# Tuning an antibody against a transposase IS200-like protein

The starting design is an antibody Fv whose heavy and light variable domains sit across a helix and the neighbouring strands of a transposase IS200-like domain-containing protein. Every structure and binding outcome here comes from computation, with nothing measured.

Target: MGVTLRTNANIAFQCAYHVVWCPKYRRKVIGGRMERRLKEIIVEVIEEKGAWLIEMETMPDHVHLLVEVDPQYGVHKLVKAIKGRSSRLLREEFPWLRSRLPSLWTNSYFVATVGGAPLSVIKRYVETQKDR

Starting design: VH: DVQLQESGPSLVKPSQTLSLTCSVTGDSNTGAFWSWIRKFPGNRLEYMGFVTYEGSTSYNPSLKSRISITRDTSKNQYYLDLNSVTTEDTATYYCANHFRGYWGQGTLVTVSA VL: DIVLTQSPATLSVTPGNSVSLSCRASQSITSNLHWYQQKSHESPRLLIKYAFMSLSGIPSRFSGSGSGTDFTLSINSVETEDFGMYFCQQTYSYSSTFGGGTKLEIK

Predicted starting complex, target first:
Amino acid sequence: MGVTLRTNANIAFQCAYHVVWCPKYRRKVIGGRMERRLKEIIVEVIEEKGAWLIEMETMPDHVHLLVEVDPQYGVHKLVKAIKGRSSRLLREEFPWLRSRLPSLWTNSYFVATVGGAPLSVIKRYVETQKDR
Amino acid sequence: DVQLQESGPSLVKPSQTLSLTCSVTGDSNTGAFWSWIRKFPGNRLEYMGFVTYEGSTSYNPSLKSRISITRDTSKNQYYLDLNSVTTEDTATYYCANHFRGYWGQGTLVTVSA
Amino acid sequence: DIVLTQSPATLSVTPGNSVSLSCRASQSITSNLHWYQQKSHESPRLLIKYAFMSLSGIPSRFSGSGSGTDFTLSINSVETEDFGMYFCQQTYSYSSTFGGGTKLEIK
Repeated sequence: MGVTLRTNANIAFQCAYHVVWCPKYRRKVIGGRMERRLKEIIVEVIEEKGAWLIEMETMPDHVHLLVEVDPQYGVHKLVKAIKGRSSRLLREEFPWLRSRLPSLWTNSYFVATVGGAPLSVIKRYVETQKDR
Repeated sequence: DVQLQESGPSLVKPSQTLSLTCSVTGDSNTGAFWSWIRKFPGNRLEYMGFVTYEGSTSYNPSLKSRISITRDTSKNQYYLDLNSVTTEDTATYYCANHFRGYWGQGTLVTVSA
Repeated sequence: DIVLTQSPATLSVTPGNSVSLSCRASQSITSNLHWYQQKSHESPRLLIKYAFMSLSGIPSRFSGSGSGTDFTLSINSVETEDFGMYFCQQTYSYSSTFGGGTKLEIK
């Protein structure tokens, strides 16, 4: 895959990523006030880690980000930070998450570089999270 | 408690290089995007570009041939150089933290013969 | 470049009344739009980020909405300290842009 480069005089970020992850068992828990808080937490972590958020879409059963970060080892740390902090904070703020799920998120996430996976691949990933 | 302050000349002659310094106190965030924005007479704002703590930059394409944004992390300072200025570069120049919403007070730079 | 068109250019309002300020993008920018207030002789103040997220310390009378191309900043029960310029900014692209601004003034 080619790296999308911004034109500038000095340095460009090399990679943007599609990132997708799901609640445990792909449960439809993202909505209402919880969804709003999730988006706020995502933005906070992105700002702290120096990434650039391009797109953020939340569905009841998954989260999709388009984000530019430093090399691939940076996107992994970013996603771990988002999932970890959001799980802790959201389970504190919305106790019904604790009673419904043993953990907020599945252990995995999907990642692809820009121009990467077609919609069918992303949909298949989300569908496989139902039993996880 | 983060403060940003612009400094540099208030008057620059056409064809010269405009050089400004942004001094940051109260916080030094390695993940931050440090931006320069200018406001023209008539209240039009223009985003000029940014530099990160690590040295990565992005510039407004309309300024790309004339602009350089650099930093000195040991002094927590960020610099704007704009080459070959004309009277159309007369503006109030701000430095800002892209994500945190902190802005300097702004410094008016007039380009005049 | 992504053009942001703010309307109206000037909005006159009596304190206590509510207003809505518009920002329209020339292409979808998802929710990657931010609202600033700038009073005379002050630096811009970030009010709302990512269309709806109020910064800490921003009065609850300010709220943001919209996604895609059409965005609104709402001020419920305008107070005298709210008069000044309001700008929208998109950061969907690294070539960020601002709208032309709306002047909110006393009627």

Binder residues carry H: or L: for the heavy or light chain, and unprefixed residues belong to the target. Numbering is sequential along each chain and follows no antibody scheme.

The light chain's CDR-L2 loop lies along the helix bearing Lys39, Glu40 and Val43, while CDR-L1 and CDR-L3 meet the strand from Trp52 to Glu55. H:Phe33 and H:Phe50 also rest against Trp52. Each candidate is built on the incumbent, the best design so far, and compared with it.

## The strand and the helix beside it

L:Tyr92, in CDR-L3, leans on Ile54 and Glu55. Is L:Y92R predicted to disrupt association with the target? No, association is about the same, and the incumbent stays. The binder shifts and the arginine forms a salt bridge with Glu55, which may offset the lost ring contact.

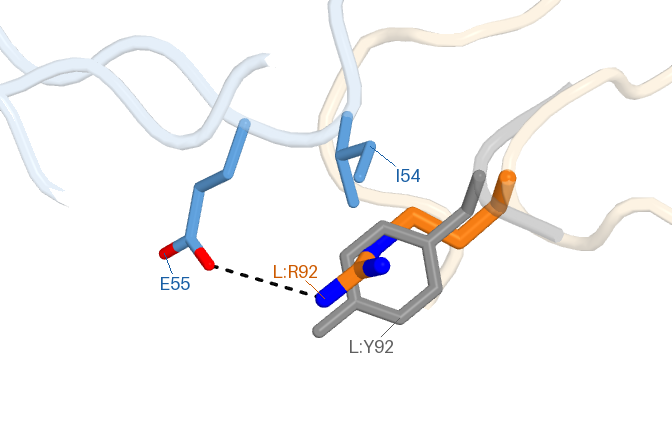
L:Y92R beside Ile54 and Glu55, with the old side chain in gray, the new one in orange and target residues in blue. Each close-up shows one of several predicted models, with close polar atoms joined by dashes; only those that persist from model to model count as bonds in the text.

L:Met53, in CDR-L2, lies over Lys39, Glu40 and Val43. Does the L:M53N variant bind more tightly than the incumbent? No, it is predicted to bind far less tightly. No reliable placement emerges for the binder. A short, polar asparagine probably cannot cover the valine and the hydrocarbon stems of its charged neighbours.

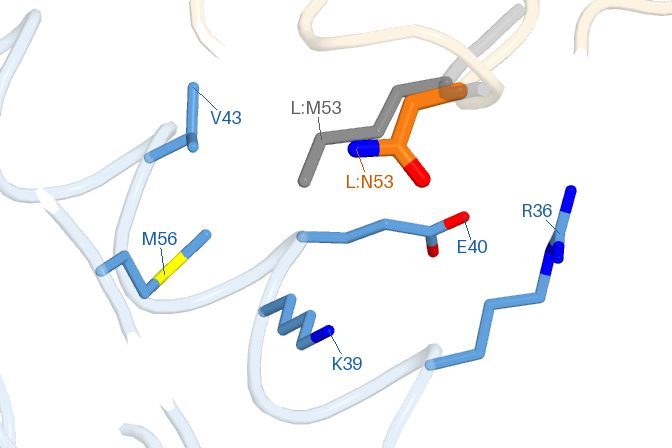
L:M53N laid onto the earlier design's pose, near Lys39, Glu40 and Val43.

In CDR-L3, L:Thr91 touches Trp52 and hydrogen-bonds to it through the backbone, L:Tyr92 meets Ile54 and Glu55, and L:Tyr94 touches Arg6 and Trp52 while hydrogen-bonding to Glu68. Might L:T91L+L:Y92L+L:Y94F make a weaker binder? Yes, a weaker one is predicted. The binder moves: L:Leu91 stays against Trp52, L:Leu92 meets Arg6, and L:Phe94 touches Ile11, Phe13, Trp52 and Glu68. Both hydrogen bonds vanish, a plausible cost, though no single swap can be blamed.

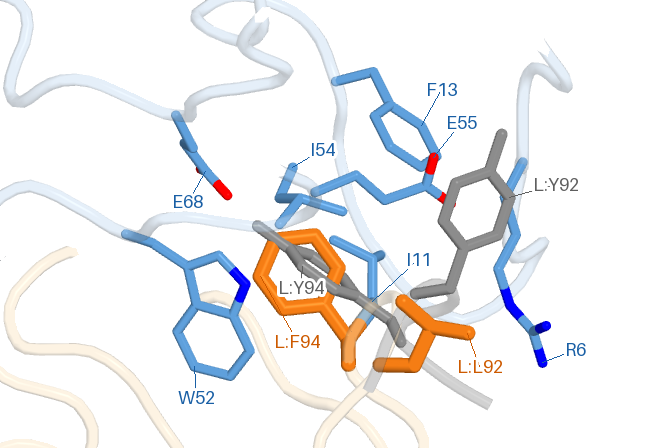
L:Y94F and L:Y92L among Arg6, Trp52, Ile54, Glu55 and Glu68.

H:Gly31 only grazes the stretch from Glu47 to Gly50, L:Thr30 rests on Glu55, and L:Tyr94 bonds to Glu68. Does H:G31M+L:T30Y+L:Y94N disrupt association? Yes, the prediction is severe disruption. The complex has no trustworthy arrangement, so contacts cannot tell us whether added bulk or the missing L:Tyr94 ring matters more.

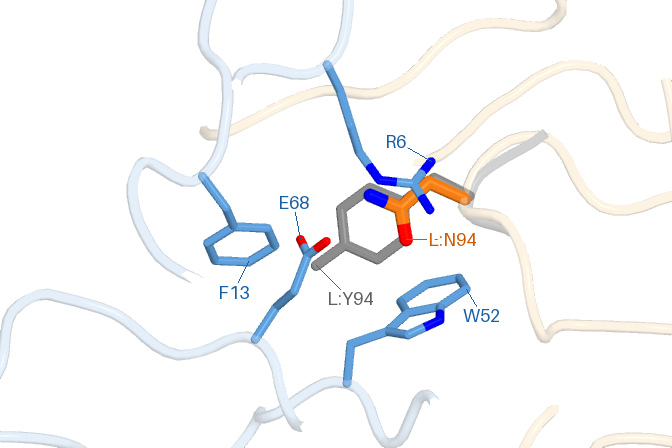
L:Y94N laid onto the earlier design's pose, near Arg6, Phe13, Trp52 and Glu68.

## Around Trp52

L:Ser93, in CDR-L3, just brushes Trp52. Does the L:S93T variant bind more tightly than the incumbent? Yes, more tightly in the prediction, and it becomes the incumbent. The binder settles differently, yet threonine also only brushes Trp52, so its own contacts do not explain the gain. Its branched side chain may steady the loop.

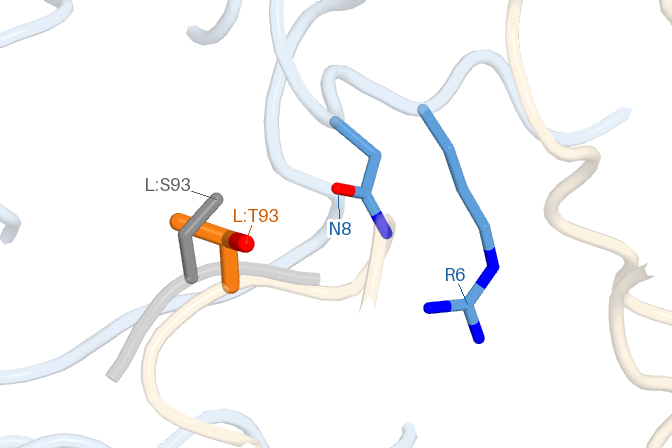
L:S93T with Arg6 and Asn8.

Next door, L:Tyr94 now lies against Trp52 and Glu68, still hydrogen-bonded to the latter. Would L:Y94I make this a weaker binder? Yes, predicted binding is weaker. Isoleucine keeps Trp52 but loses Glu68 as the binder shifts, and H:Glu54 leaves Asp70. Tyrosine seems suited here because it offers a ring to the tryptophan and a hydroxyl to the carboxylate.

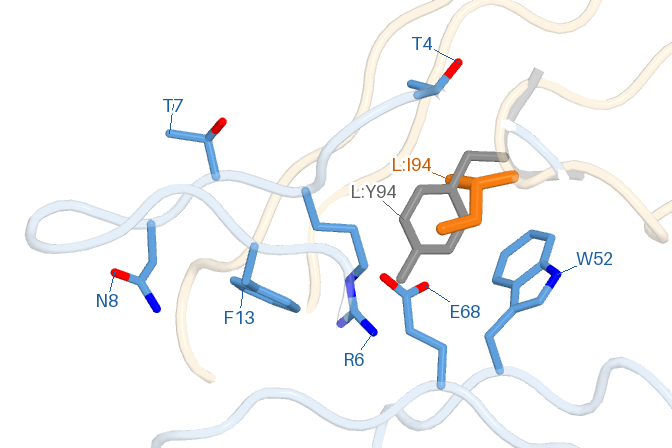
L:Y94I with Arg6, Phe13, Trp52 and Glu68.

H:Ser56, in CDR-H2, hydrogen-bonds to Gln14. Does H:S56T disrupt association? No, computed association is essentially unaffected, and the incumbent stays. In a somewhat different pose, threonine touches Phe13 instead, apparently trading a polar contact for a nonpolar one of similar worth.

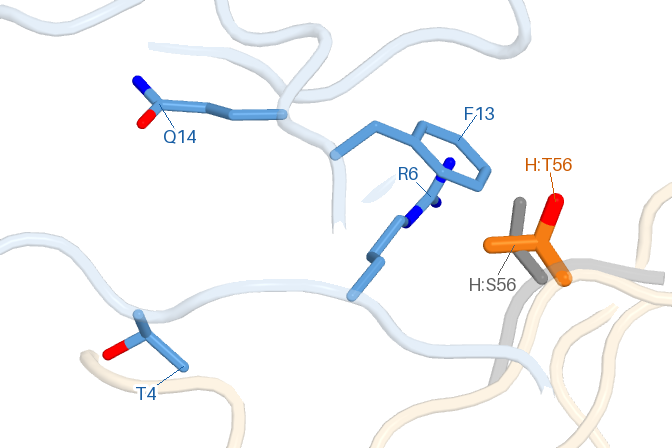
H:S56T near Phe13 and Gln14.

H:Gly31 skims Gly50, H:Phe50 rests on Trp52, and H:Phe99, in CDR-H3, spans Glu47 and Trp52. Does H:G31L+H:F50N+H:F99S bind more tightly than the incumbent? No, it is expected to bind far less tightly. H:Leu31 and H:Asn50 find no lasting partner, and H:Ser99 keeps only Glu47. The displaced binder gains contacts at Thr4 and Thr7, but these probably cannot make up for stripping aromatic rings from Trp52.

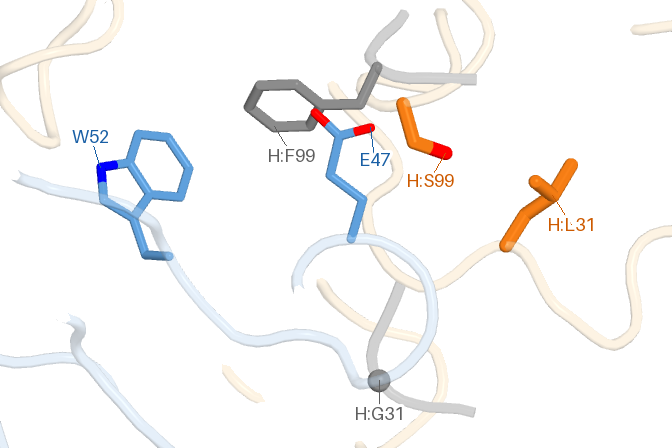
H:F99S and H:G31L with Glu47 and Trp52.

## Along the helix to Gly50

Back at L:Met53, which covers Lys39, Glu40 and Val43, might L:M53F weaken the binder? Yes, it is predicted to be far weaker. The ring meets Lys39 and Glu40 but misses Val43. As the binder shifts, L:Phe52 loses Arg36 and L:Tyr92 loses Glu55, though L:Tyr94 gains Phe13. Being nonpolar seems insufficient here; a rigid ring may not follow the surface as methionine can.

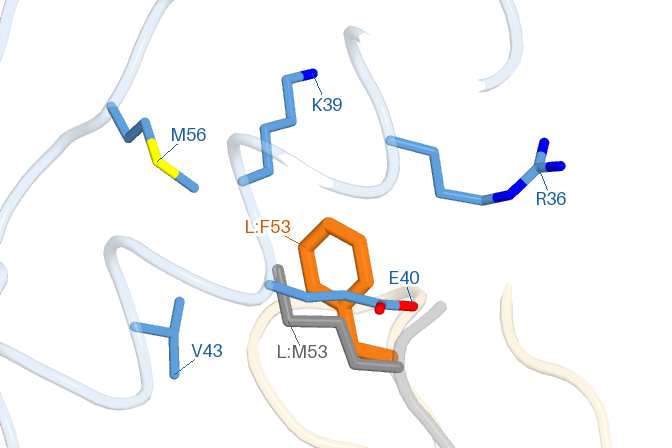
L:M53F against Arg36, Lys39, Glu40 and Val43.

The framework residue L:Lys49 touches Val43 and forms a salt bridge with Glu47. Does L:K49D disrupt association? Yes, association is predicted to suffer. Aspartate puts a negative charge near Glu47, likely turning attraction into repulsion. The binder moves, and L:Met53 loses Lys39 while L:Thr30 picks up a hydrogen bond to the Ile54 backbone.

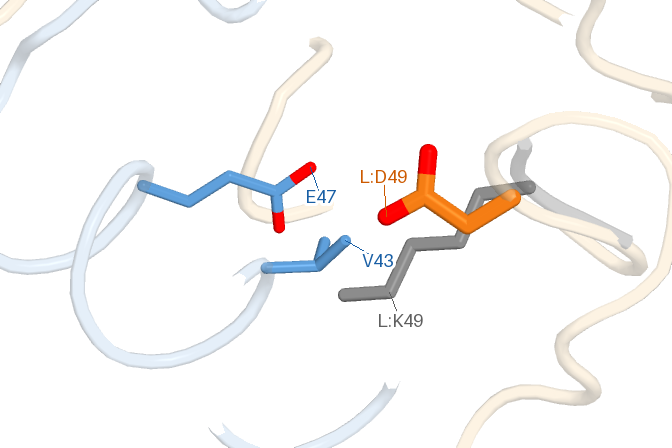
L:K49D beside Val43 and Glu47.

H:Gly31 and H:Arg100 only skim Gly50 and Glu47 respectively, while L:Thr91 holds Trp52. Does H:G31R+H:R100K+L:T91S bind more tightly than the incumbent? Yes, tighter binding is predicted, and all three swaps are carried forward in a new incumbent. H:Arg31 reaches Lys49 and Tyr73, and nearby H:Asn29 gains a hydrogen bond to the Glu47 backbone. L:Ser91 preserves the contact and backbone bond with Trp52, while H:Lys100 has no stable partner. The wider CDR-H1 footprint may explain the gain, but no swap is tested alone.

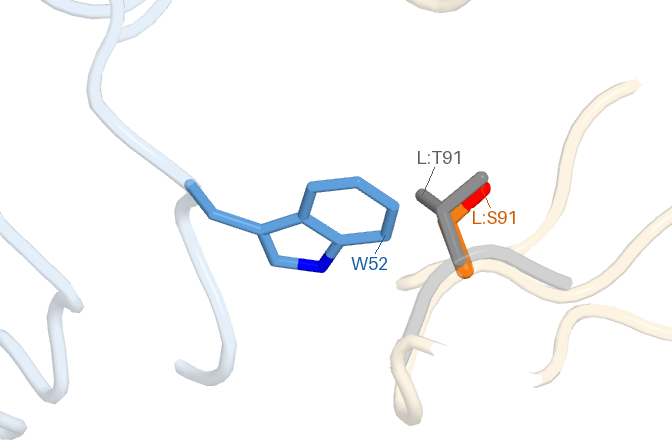
L:T91S beside Trp52.

L:Met53 still lies across Lys39, Glu40 and Val43. Would L:M53A make a weaker binder? Yes, a far weaker one, by prediction. Alanine makes no persistent contact with the target. Together with the asparagine and phenylalanine candidates, this suggests that the site needs length, flexibility and nonpolar character at once.

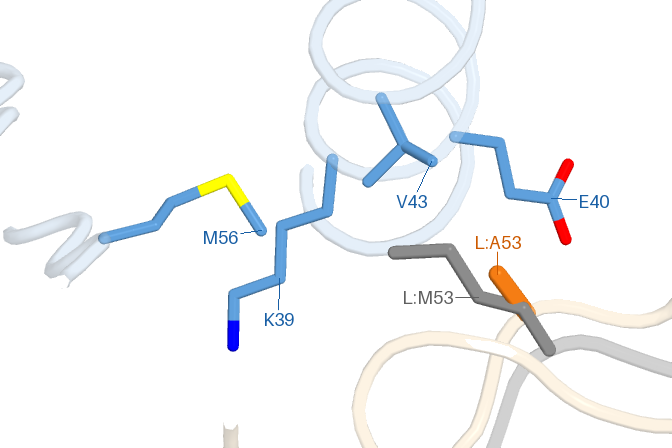
L:M53A facing Lys39, Glu40, Val43 and Met56.

H:Arg31 rests on Lys49 and Tyr73, H:His98 on Trp52, and L:Met53 on the helix. Does H:R31N+H:H98V+L:M53S disrupt association? Yes, predicted association is badly disrupted, and the binder cannot be placed with confidence. Losing the methionine could be enough, so we learn little about the heavy-chain swaps.

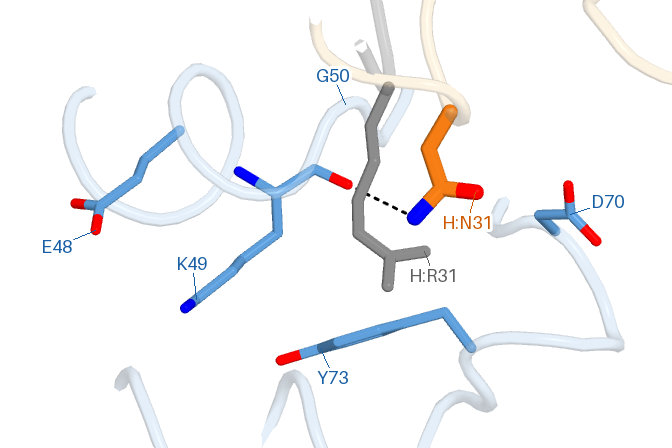
H:R31N near Glu48, Lys49, Gly50 and Tyr73.

H:Phe33, in CDR-H1, covers Gly50, Ala51 and Trp52. Does the H:F33P variant bind more tightly than the incumbent? No, far less tightly in the model. Proline retains only Trp52. In the altered pose H:Arg31 gains Glu48, but H:Asn29 loses its bonds to the Glu47 and Glu48 backbone, and L:Tyr94 its bond to Gln14. A flat ring probably suits the exposed backbone around Gly50, and proline may also distort the loop.

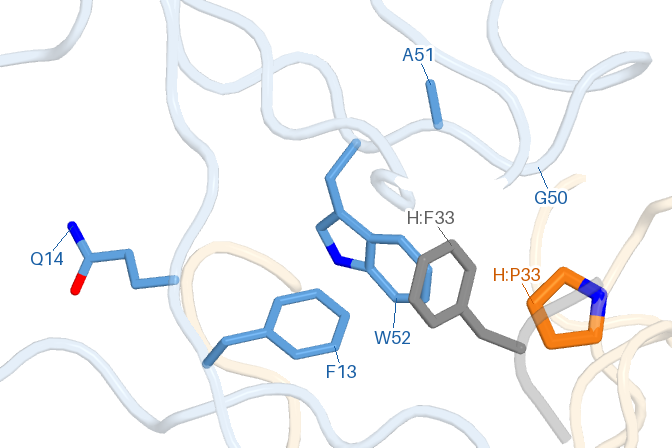
H:F33P with Gly50, Ala51 and Trp52.

## The light chain's aromatic residues

L:Tyr50 sits on Val43 and Leu53, L:Met53 covers the helix, and L:Tyr94 touches Trp52 while hydrogen-bonding to Gln14 and Glu68. Might L:Y50L+L:M53N+L:Y94F weaken the binder? Yes, it is computed to be far weaker, with no dependable binding arrangement. L:M53N had a similar effect alone, so the other swaps cannot be judged from this.

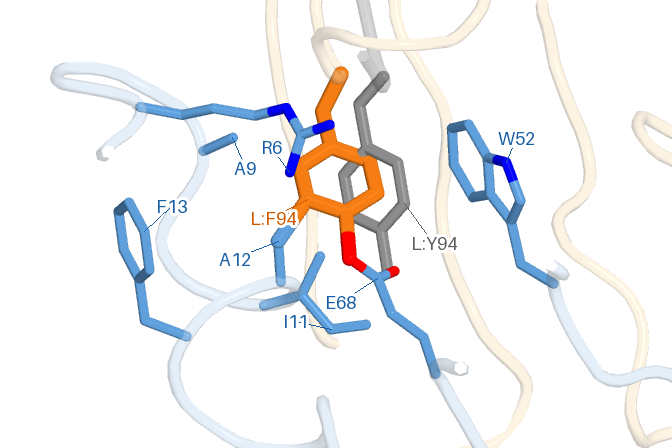
L:Y94F among Arg6, Phe13, Trp52 and Glu68.

H:Ser56 now has no regular partner, L:Tyr92 lies on Ile54 and bonds to Glu55, and L:Tyr94 links Trp52, Gln14 and Glu68. Does H:S56K+L:Y92Q+L:Y94S disrupt association? Yes, the predicted disruption is large. H:Lys56 forms a salt bridge with Asp70, and L:Ser94 bonds to the backbone of Asn10 and Ile11. However, L:Gln92 only grazes the target, and L:Asn32 loses its bond to the Leu53 backbone. The new polar links apparently cannot replace the tyrosines' hold on the strands.

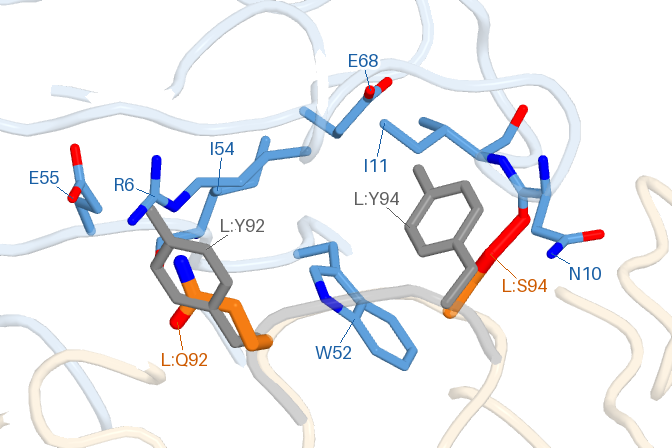
L:Y94S and L:Y92Q with Asn10, Ile11, Trp52, Ile54, Glu55 and Glu68.

H:Phe99 touches Glu47 and Trp52, L:Tyr50 touches Val43 and Leu53, and L:Phe52 lies along Arg36 and Lys39. Does H:F99L+L:Y50Q+L:F52Y bind more tightly than the incumbent? No, it is predicted to bind less tightly. H:Leu99 just brushes Glu47, L:Gln50 keeps only Val43, and L:Tyr52 merely skims Lys39. At Glu47, H:Lys100 gains a contact while H:Asn29 loses its bond. Thinner packing at all three sites is the likely cause, with each share unknown.

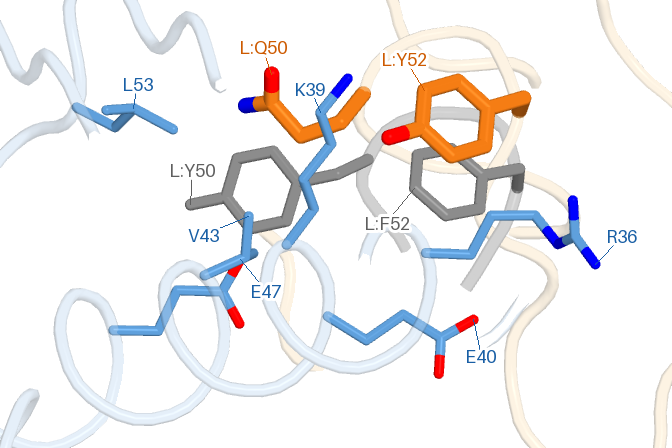
L:Y50Q and L:F52Y along Arg36, Lys39, Val43 and Leu53.

## The whole interface

The best design carries L:S93T and H:G31R+H:R100K+L:T91S. It is predicted to bind far better than the starting design, although its modelled interface is only moderately certain.

Final design: VH: DVQLQESGPSLVKPSQTLSLTCSVTGDSNTRAFWSWIRKFPGNRLEYMGFVTYEGSTSYNPSLKSRISITRDTSKNQYYLDLNSVTTEDTATYYCANHFKGYWGQGTLVTVSA VL: DIVLTQSPATLSVTPGNSVSLSCRASQSITSNLHWYQQKSHESPRLLIKYAFMSLSGIPSRFSGSGSGTDFTLSINSVETEDFGMYFCQQSYTYSSTFGGGTKLEIK

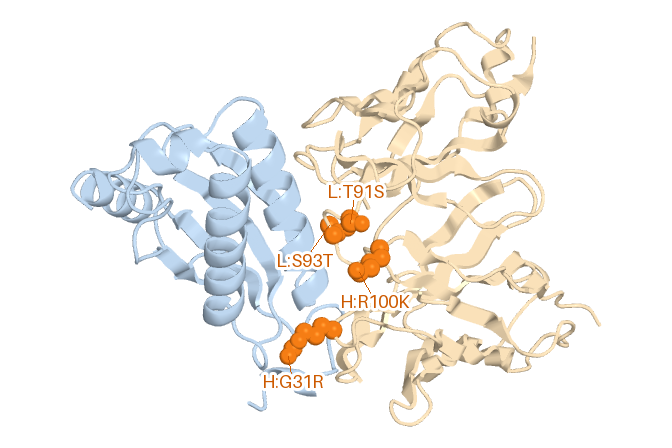
The final complex, with the target in pale blue, the binder in pale orange and side chains that differ from the start as orange spheres.

On the helix, the predictions favor a long, flexible, nonpolar side chain at L:53, where methionine far outperforms alanine, asparagine and phenylalanine. They also favor lysine at L:49, opposite Glu47, and count against an acid there.

Around Trp52, they favor phenylalanine at H:33, covering Gly50 and Ala51, and tyrosine at L:94, whose hydroxyl reaches Glu68. Keeping the rings at H:50, H:99, L:50 and L:52 also looks prudent, though that evidence comes only from combined swaps. The best design retains the hydrogen bonds from L:Asn32 and L:Ser91 to the strand's backbone or main face at Trp52 to Ile54.

There is more freedom elsewhere: L:92 accepts tyrosine or arginine opposite Glu55, and H:56 serine or threonine. Threonine is preferred to serine at L:93, and arginine at H:31 is favored together with H:Lys100 and L:Ser91. Above all, the predictions advise against replacing L:Met53, or giving up the aromatic contacts around Trp52 for small side chains and scattered polar bonds.